# Minibinder design against a Paraburkholderia TonB family protein

The target was a TonB family protein from an unclassified Paraburkholderia.

Target sequence: MNPSFDAALRAAVQSALRYPESARMAGVSGRTRVAFTYRDGAVSDVRVVVSSGVGQLDRAALAAVHDAAYPKPAPELAGKTLSKQLWVTFALDDAQ

Starting minibinder: ENAKKLYKKYKKKLKKMIKKAEKSSSKLAKIKKKILYLILLIVTNIYEDLEEKSKKKGGKISKKDEKKAIKKMKKKFELVKILQ

Folding the sequences together gives this model.
Amino acid sequence: MNPSFDAALRAAVQSALRYPESARMAGVSGRTRVAFTYRDGAVSDVRVVVSSGVGQLDRAALAAVHDAAYPKPAPELAGKTLSKQLWVTFALDDAQ
Amino acid sequence: ENAKKLYKKYKKKLKKMIKKAEKSSSKLAKIKKKILYLILLIVTNIYEDLEEKSKKKGGKISKKDEKKAIKKMKKKFELVKILQ
Repeated sequence: MNPSFDAALRAAVQSALRYPESARMAGVSGRTRVAFTYRDGAVSDVRVVVSSGVGQLDRAALAAVHDAAYPKPAPELAGKTLSKQLWVTFALDDAQ
Repeated sequence: ENAKKLYKKYKKKLKKMIKKAEKSSSKLAKIKKKILYLILLIVTNIYEDLEEKSKKKGGKISKKDEKKAIKKMKKKFELVKILQ
């Protein structure tokens, strides 16, 4: 397991995340756990495994995983198919 | 009754009420606007869940699923009465 690579995957997803406006304006926060397959910078089989309870947040989380600009794999992971899960977090932050 | 038409009707009403609340900067108007966005979020989620079920069935909406979504949307839209 490579903790710094996992952190890079999370950062890429979080950078692509778009907070749905009606949820943000309503003050609704949460987190969605998303599972996916990663191989050589691409993802597939993207699905929700723990719902936030809010469908619009879950849909935004899935879109972020699809849209993220993933790093290329570390040399020991090149060509390998990896099963990954991560939390996608919707936080109400003052930096809006 | 058609879930899509009901959703569009409620969305339009909620957006009109939000625009009206935006005319004031008072704390009460801000609270009302936040509650209206919450109702809009809930109603939208109900309708989008129905649409996702229909995509899994080749675009056909089950009459049972549609009636259930309509009932849920009507129940949640009743919360608007608290703001009046």

Every structure and binding outcome described here was predicted by computation rather than measured.

1. The first candidate paired L41A with E52Q, both in the binder's second helix. L41 had nestled against target A23, V28 and Q56, with a backbone hydrogen bond to Q56, while E52 had formed a salt bridge with target R59. The pair was predicted to impair binding, and the starting design remained the running best. The candidate could not be placed reliably on the target. Lost hydrophobic bulk was a plausible cause, though the lost charge could also have contributed.

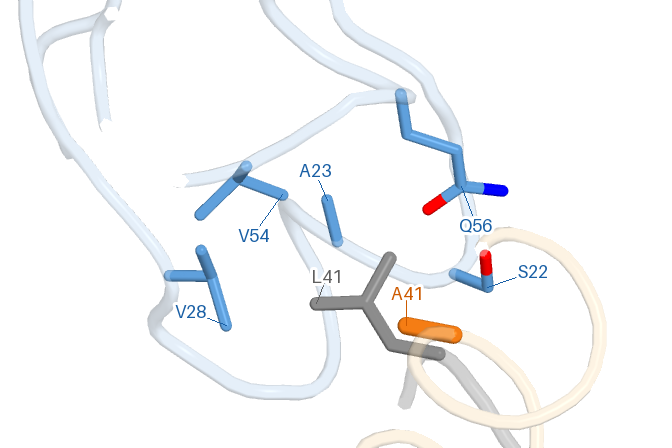
L41A beside target A23, V28 and Q56, with the old side chain in gray, the new one in orange and target residues in blue. Throughout, dashed lines are the polar contacts of just the one model drawn; a bond that most other predictions lack is treated as absent in the text.

2. T44S was combined with E52Q. Binder T44 had rested against target Q56, and E52 had paired with target R59. Predicted binding was essentially unchanged, so neither swap was kept. S44 only grazed Q56, and Q52 only grazed R59. The threonine methyl and this salt bridge both seemed dispensable, which pointed to L41A as the likelier problem in candidate 1.

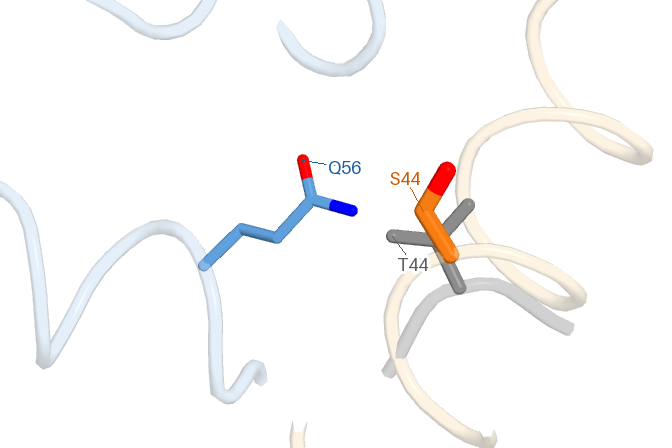
T44S beside target Q56.

3. Y37F removed the hydroxyl from a binder tyrosine that lay across S22, M25 and A26 on a target helix. Predicted affinity held about level, and the running best stayed the same. F37 covered the same target residues, suggesting that the ring provided the useful contact.

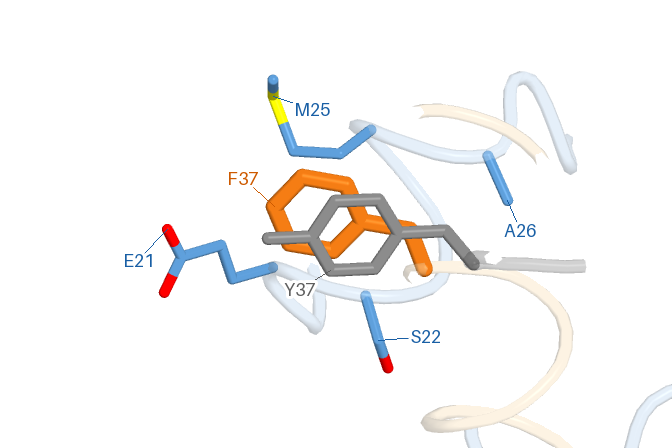
Y37F with target E21, S22, M25 and A26.

4. This candidate carried Y37Q and E52D, replacing the binder's ring on target S22, M25 and A26 and shortening an acid paired with target R59. It was expected to be a weaker binder and was set aside. No dependable complex emerged. Since aspartate kept the charge, suspicion fell on the flexible, polar glutamine as a substitute for a flat ring, although the swaps were not separated.

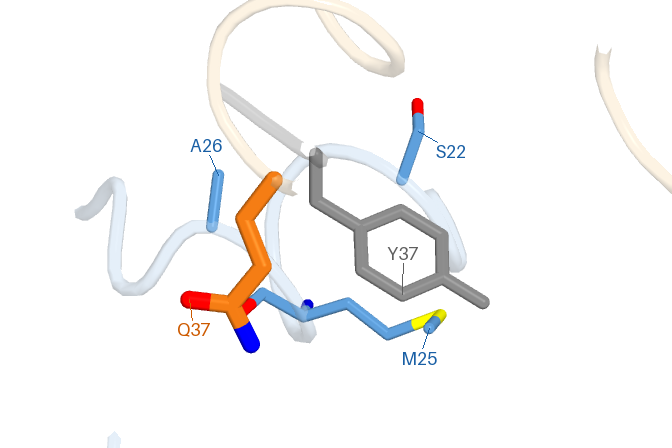
Y37Q with target S22, M25 and A26.

5. D49Y put an aromatic side chain where the binder's second helix had made a salt bridge with target R59. Predicted affinity decreased, and D49 was retained. The candidate's position on the target became uncertain. The charge at 49 may have mattered more than that at 52, or tyrosine may simply have been too large for the site.

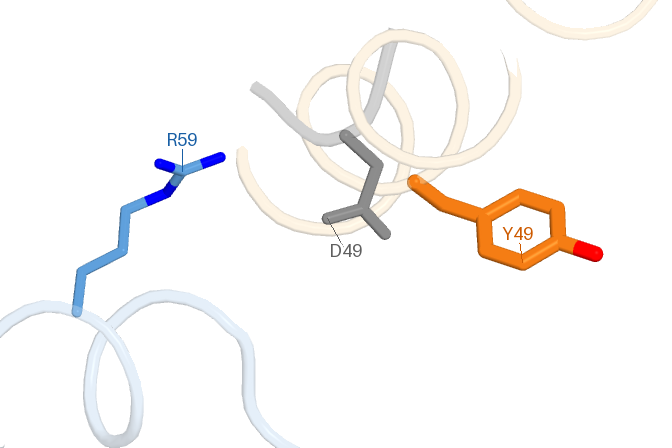
D49Y beside target R59.

6. K34F and N45E were made together. Binder K34 had leaned on target A26, and N45 had hydrogen-bonded to the backbone of target G55. Predicted binding stayed about the same, and the swaps were not carried forward. F34 still met A26. E45 sat against G55, hydrogen-bonded to the backbones of G55 and Q56, and formed a salt bridge with target R59. The added contacts brought no net gain, perhaps because taking a charged group out of water has its own cost.

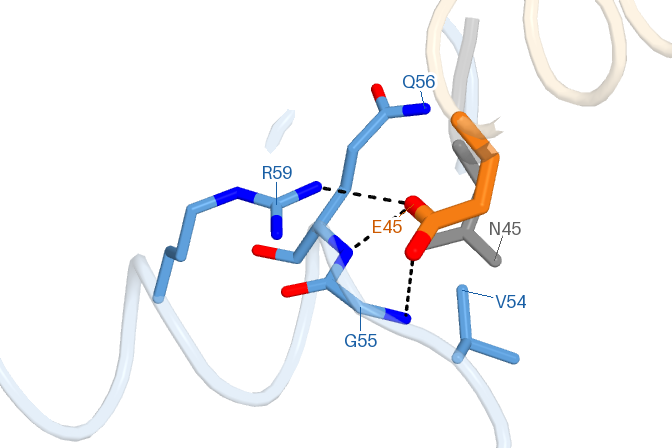
N45E with target V54, G55, Q56 and R59.

7. K34M and L38K changed binder residues a helical turn apart, both of which had touched target A26. Predicted binding was weaker, leaving the running best in place. The modelling did not settle on a trustworthy arrangement. Position 34 had already accepted a hydrophobic residue, so the likelier cause was a charged lysine at 38, facing the small nonpolar side chain of A26.

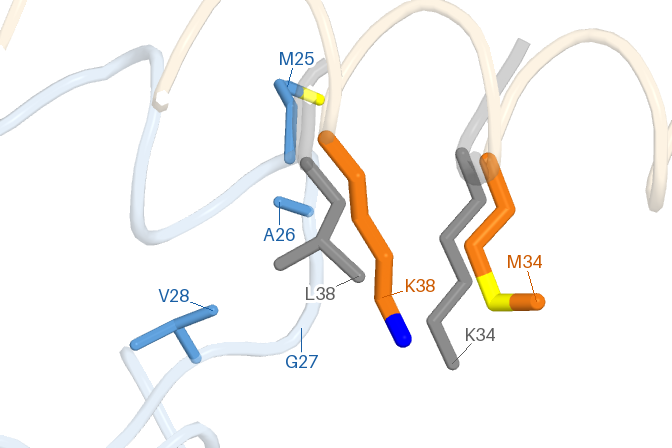
K34M and L38K with target M25, A26, G27 and V28.

8. Y37R was paired with L41A. Binder Y37 had covered target S22, M25 and A26, and L41 had contacted target A23, V28 and Q56. This candidate was expected to bind more weakly and was dropped. It had no reliable docked position. With both the ring and the leucine gone, much of the nonpolar contact was presumably lost, but the effect of arginine itself could not be judged.

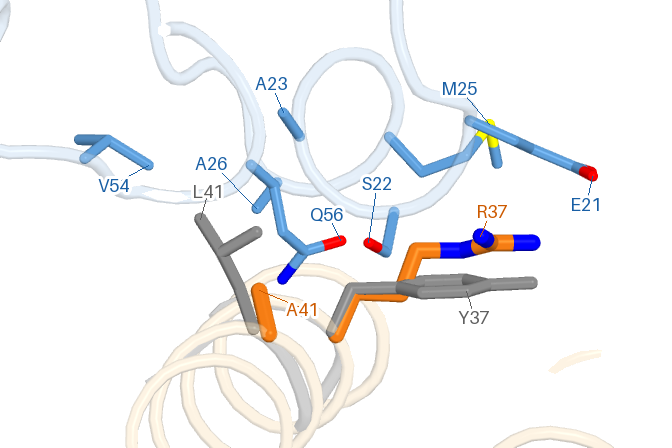
L41A and Y37R, laid onto the earlier design's pose, near target S22, A23, M25, A26 and Q56.

9. L41G, made alone, removed the binder side chain lodged among target A23, V28 and Q56. The swap was predicted to impair binding, so leucine stayed. No convincing complex was obtained. This isolated position 41 as sensitive, probably because glycine left a nonpolar patch uncovered, though it may also have loosened the binder's helix.

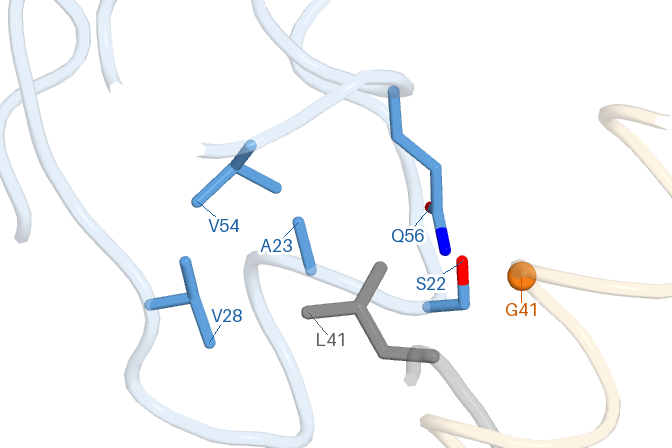
L41G with target S22, A23, V28, V54 and Q56.

10. E48I replaced a binder glutamate that had both lain along target R59 and formed a salt bridge with it. Predicted affinity barely moved, and the running best was unchanged. I48 made contact with target G55, Q56 and R59. Either the broader packing offset the lost charge pair, or that pair had contributed little while binder D49 and E52 were also present.

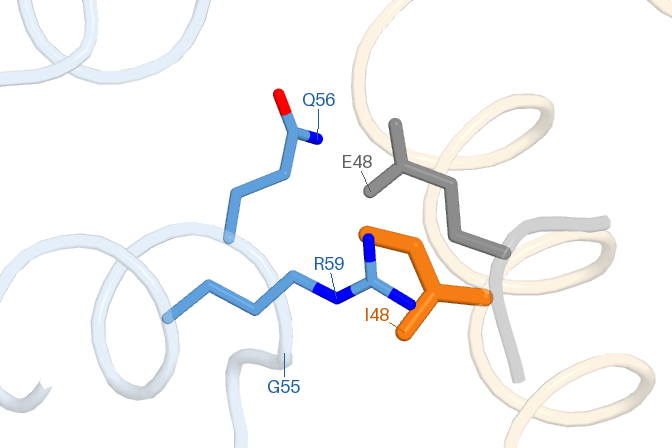
E48I with target G55, Q56 and R59.

11. Y37V and E52L put aliphatic side chains in place of the binder's ring on target S22, M25 and A26 and one of its acids at target R59. Predicted affinity fell, and both swaps were discarded. The binding arrangement was left unresolved. Valine was probably too short to cover the ring's footprint, although a contribution from L52 could not be excluded.

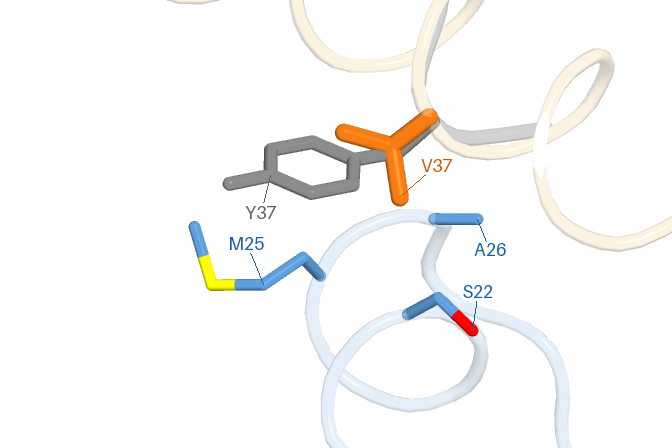
Y37V, laid onto the earlier design's pose, with target S22, M25 and A26.

12. Y37H and L38V altered adjacent binder residues. Y37 had spanned target S22, M25 and A26, and L38 had also touched A26. The result was expected to be a weaker binder and did not replace the running best. Its placement on the target was doubtful. Histidine offered a smaller, more polar ring and valine a shorter reach, and either could have thinned the contact around A26.

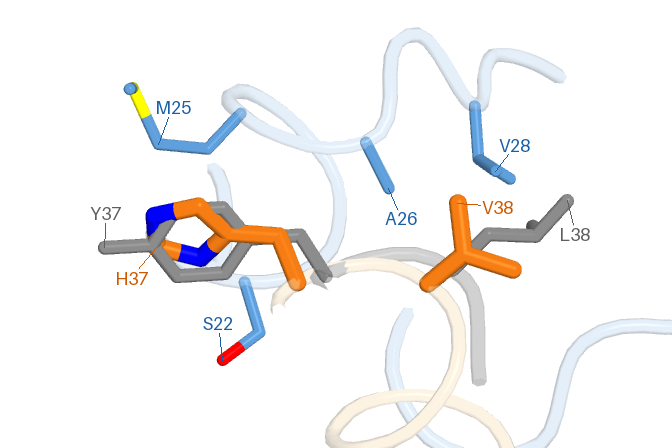
Y37H and L38V with target S22, M25, A26 and V28.

13. L41T was combined with E52Q, changing the binder's leucine at target A23, V28 and Q56 and its glutamate at target R59. The combination was predicted to weaken binding and was not kept. The candidate lacked a well-defined bound position. E52Q had been tolerated in candidate 2, so threonine was the likelier cause. Like alanine and glycine, it was smaller and less hydrophobic than leucine.

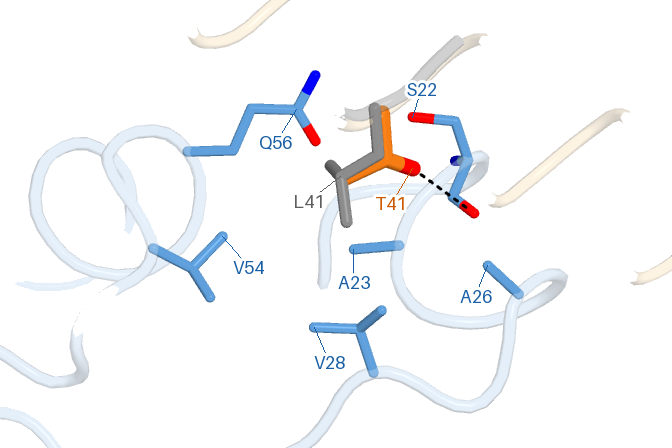
L41T with target A23, V28, V54 and Q56.

14. Y37M alone exchanged the binder's ring on target S22, M25 and A26 for a flexible hydrophobic chain. Predicted binding was weaker, and the starting design remained the running best. The complex could not be modelled with confidence. Set against the neutral Y37F, this suggested that hydrophobicity was not enough and that the surface suited a broad, rigid ring.

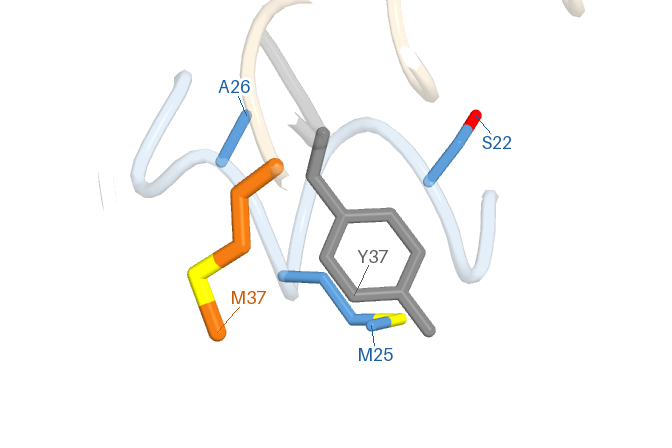
Y37M with target S22, M25 and A26.

15. L38Y was paired with E52D. Binder L38 had touched target A26, and E52 had formed a salt bridge with target R59. Together the swaps were predicted to improve binding, and this candidate became the running best. Y38 still lay on A26, and D52 kept the salt bridge. Because the partners were unchanged, the contacts did not explain the gain. A larger ring might have covered A26 more fully, or a shorter acid might have held R59 with less flexibility, but neither swap was tested alone.

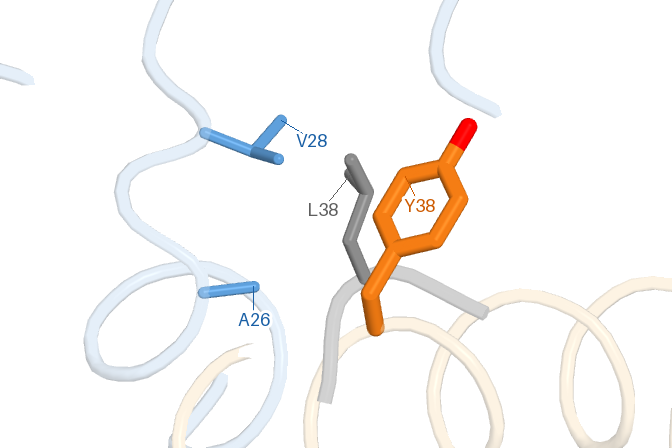
L38Y with target A26 and V28.

16. T44F and D52Y added aromatic side chains to the new running best. Binder T44 had sat against target Q56, and D52 had paired with target R59. Predicted affinity decreased sharply, and neither swap survived. No credible bound arrangement was found. Phenylalanine may have crowded Q56 at a position where threonine and serine had fitted, while tyrosine both removed a charge and added bulk near R59. Their shares of the loss were unknown.

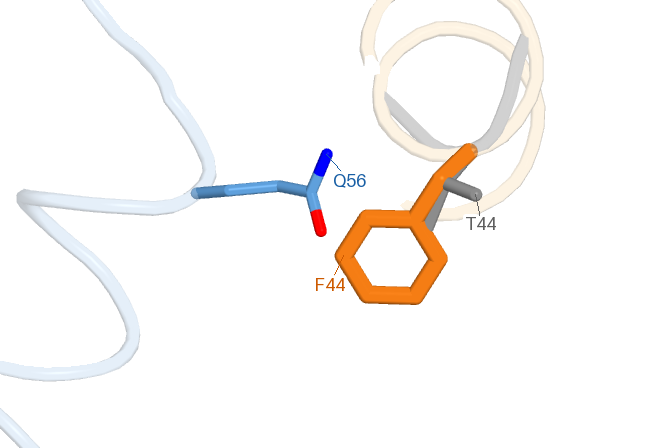
T44F, laid onto the earlier design's pose, beside target Q56.

17. K15R, in the binder's first helix, was combined with T44S. K15 had made no consistent contact with the target, while T44 had rested on target Q56. This candidate was expected to be a stronger binder and took over as the running best. R15 formed a salt bridge with target E21, and S44 only brushed Q56. Elsewhere, binder Y37 gained contact with E21 and E48 hydrogen-bonded to Q56, while L41 lost its backbone hydrogen bond to Q56. The new charge pair was a plausible source of the gain, given that T44S had been part of a neutral candidate, but the swaps were not isolated.

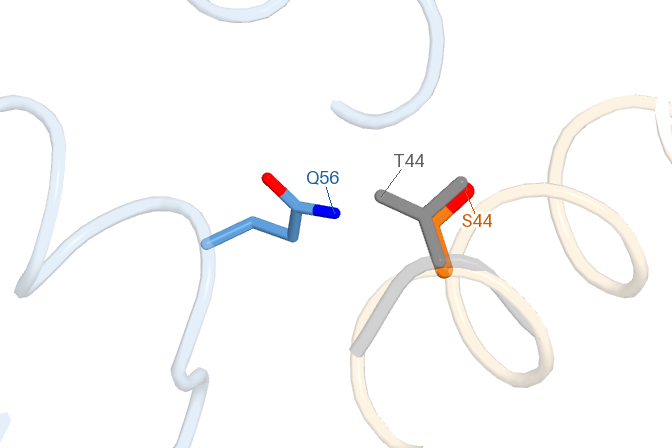
T44S beside target Q56.

18. E48G removed a binder side chain that, in the running best, had hydrogen-bonded to target Q56 and made both packing contact and a salt bridge with target R59. Predicted affinity increased, and the swap was kept. G48 hydrogen-bonded to R59 through its backbone. Binder L41 gained contact with target V54, S44 settled against Q56, and N45 hydrogen-bonded to the Q56 backbone. Although glycine usually destabilizes a helix, here it may have let the helix seat more closely. That reading also fitted the lack of gain from isoleucine, which had kept the bulk.

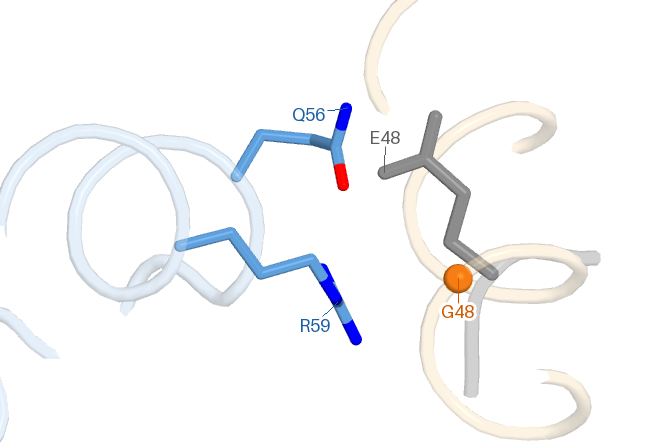
E48G with target Q56 and R59.

Candidate 18 was the best design overall, and its predicted binding was far stronger than that of the starting design. It carried K15R, L38Y, T44S, E48G and E52D, and its interface was modelled with confidence.

Final sequence: ENAKKLYKKYKKKLRKMIKKAEKSSSKLAKIKKKILYYILLIVSNIYGDLEDKSKKKGGKISKKDEKKAIKKMKKKFELVKILQ

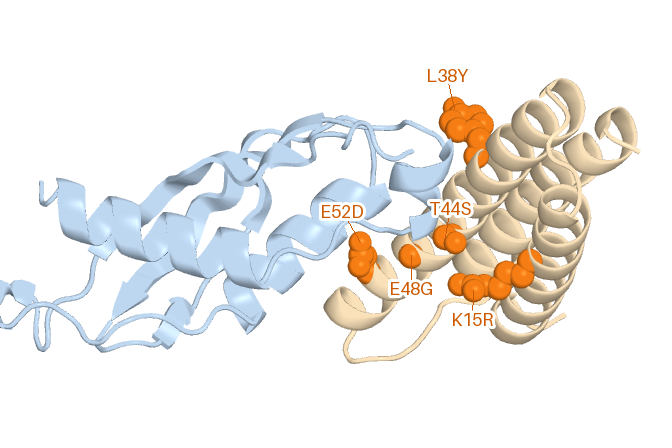
The whole final complex, with the target in pale blue, the binder in pale orange and the side chains that differ from the start as orange spheres.

The predictions favored a binder helix that laid hydrophobic side chains across the target's S22 to V28 stretch and presented acids to target R59. Binder position 37 suited tyrosine or phenylalanine, lying on target S22, M25 and A26. Position 41 suited leucine, which in the final model reached target S22, A23, V28, V54 and Q56. Around these, binder Y38 covered target A26 and V28, L40 met S22, and position 34 accepted lysine or phenylalanine beside A26.

Toward target G55, Q56 and R59, the predictions favored small or polar binder residues: serine or threonine at 44, a hydrogen-bonding side chain such as asparagine at 45, and glycine at 48. Aspartates at 49 and 52 paired with R59, though the charge at 52 appeared less essential. Arginine at binder position 15 belonged to a favored candidate, but its salt bridge to target E21 was not among the final model's contacts.

The changes to avoid, as predicted, were shrinking binder L41, giving up the six-membered ring at 37 and replacing D49 with tyrosine. Lysine or valine at 38 and aromatic residues at 44 and 52 also looked unfavorable, though that evidence came only from paired swaps.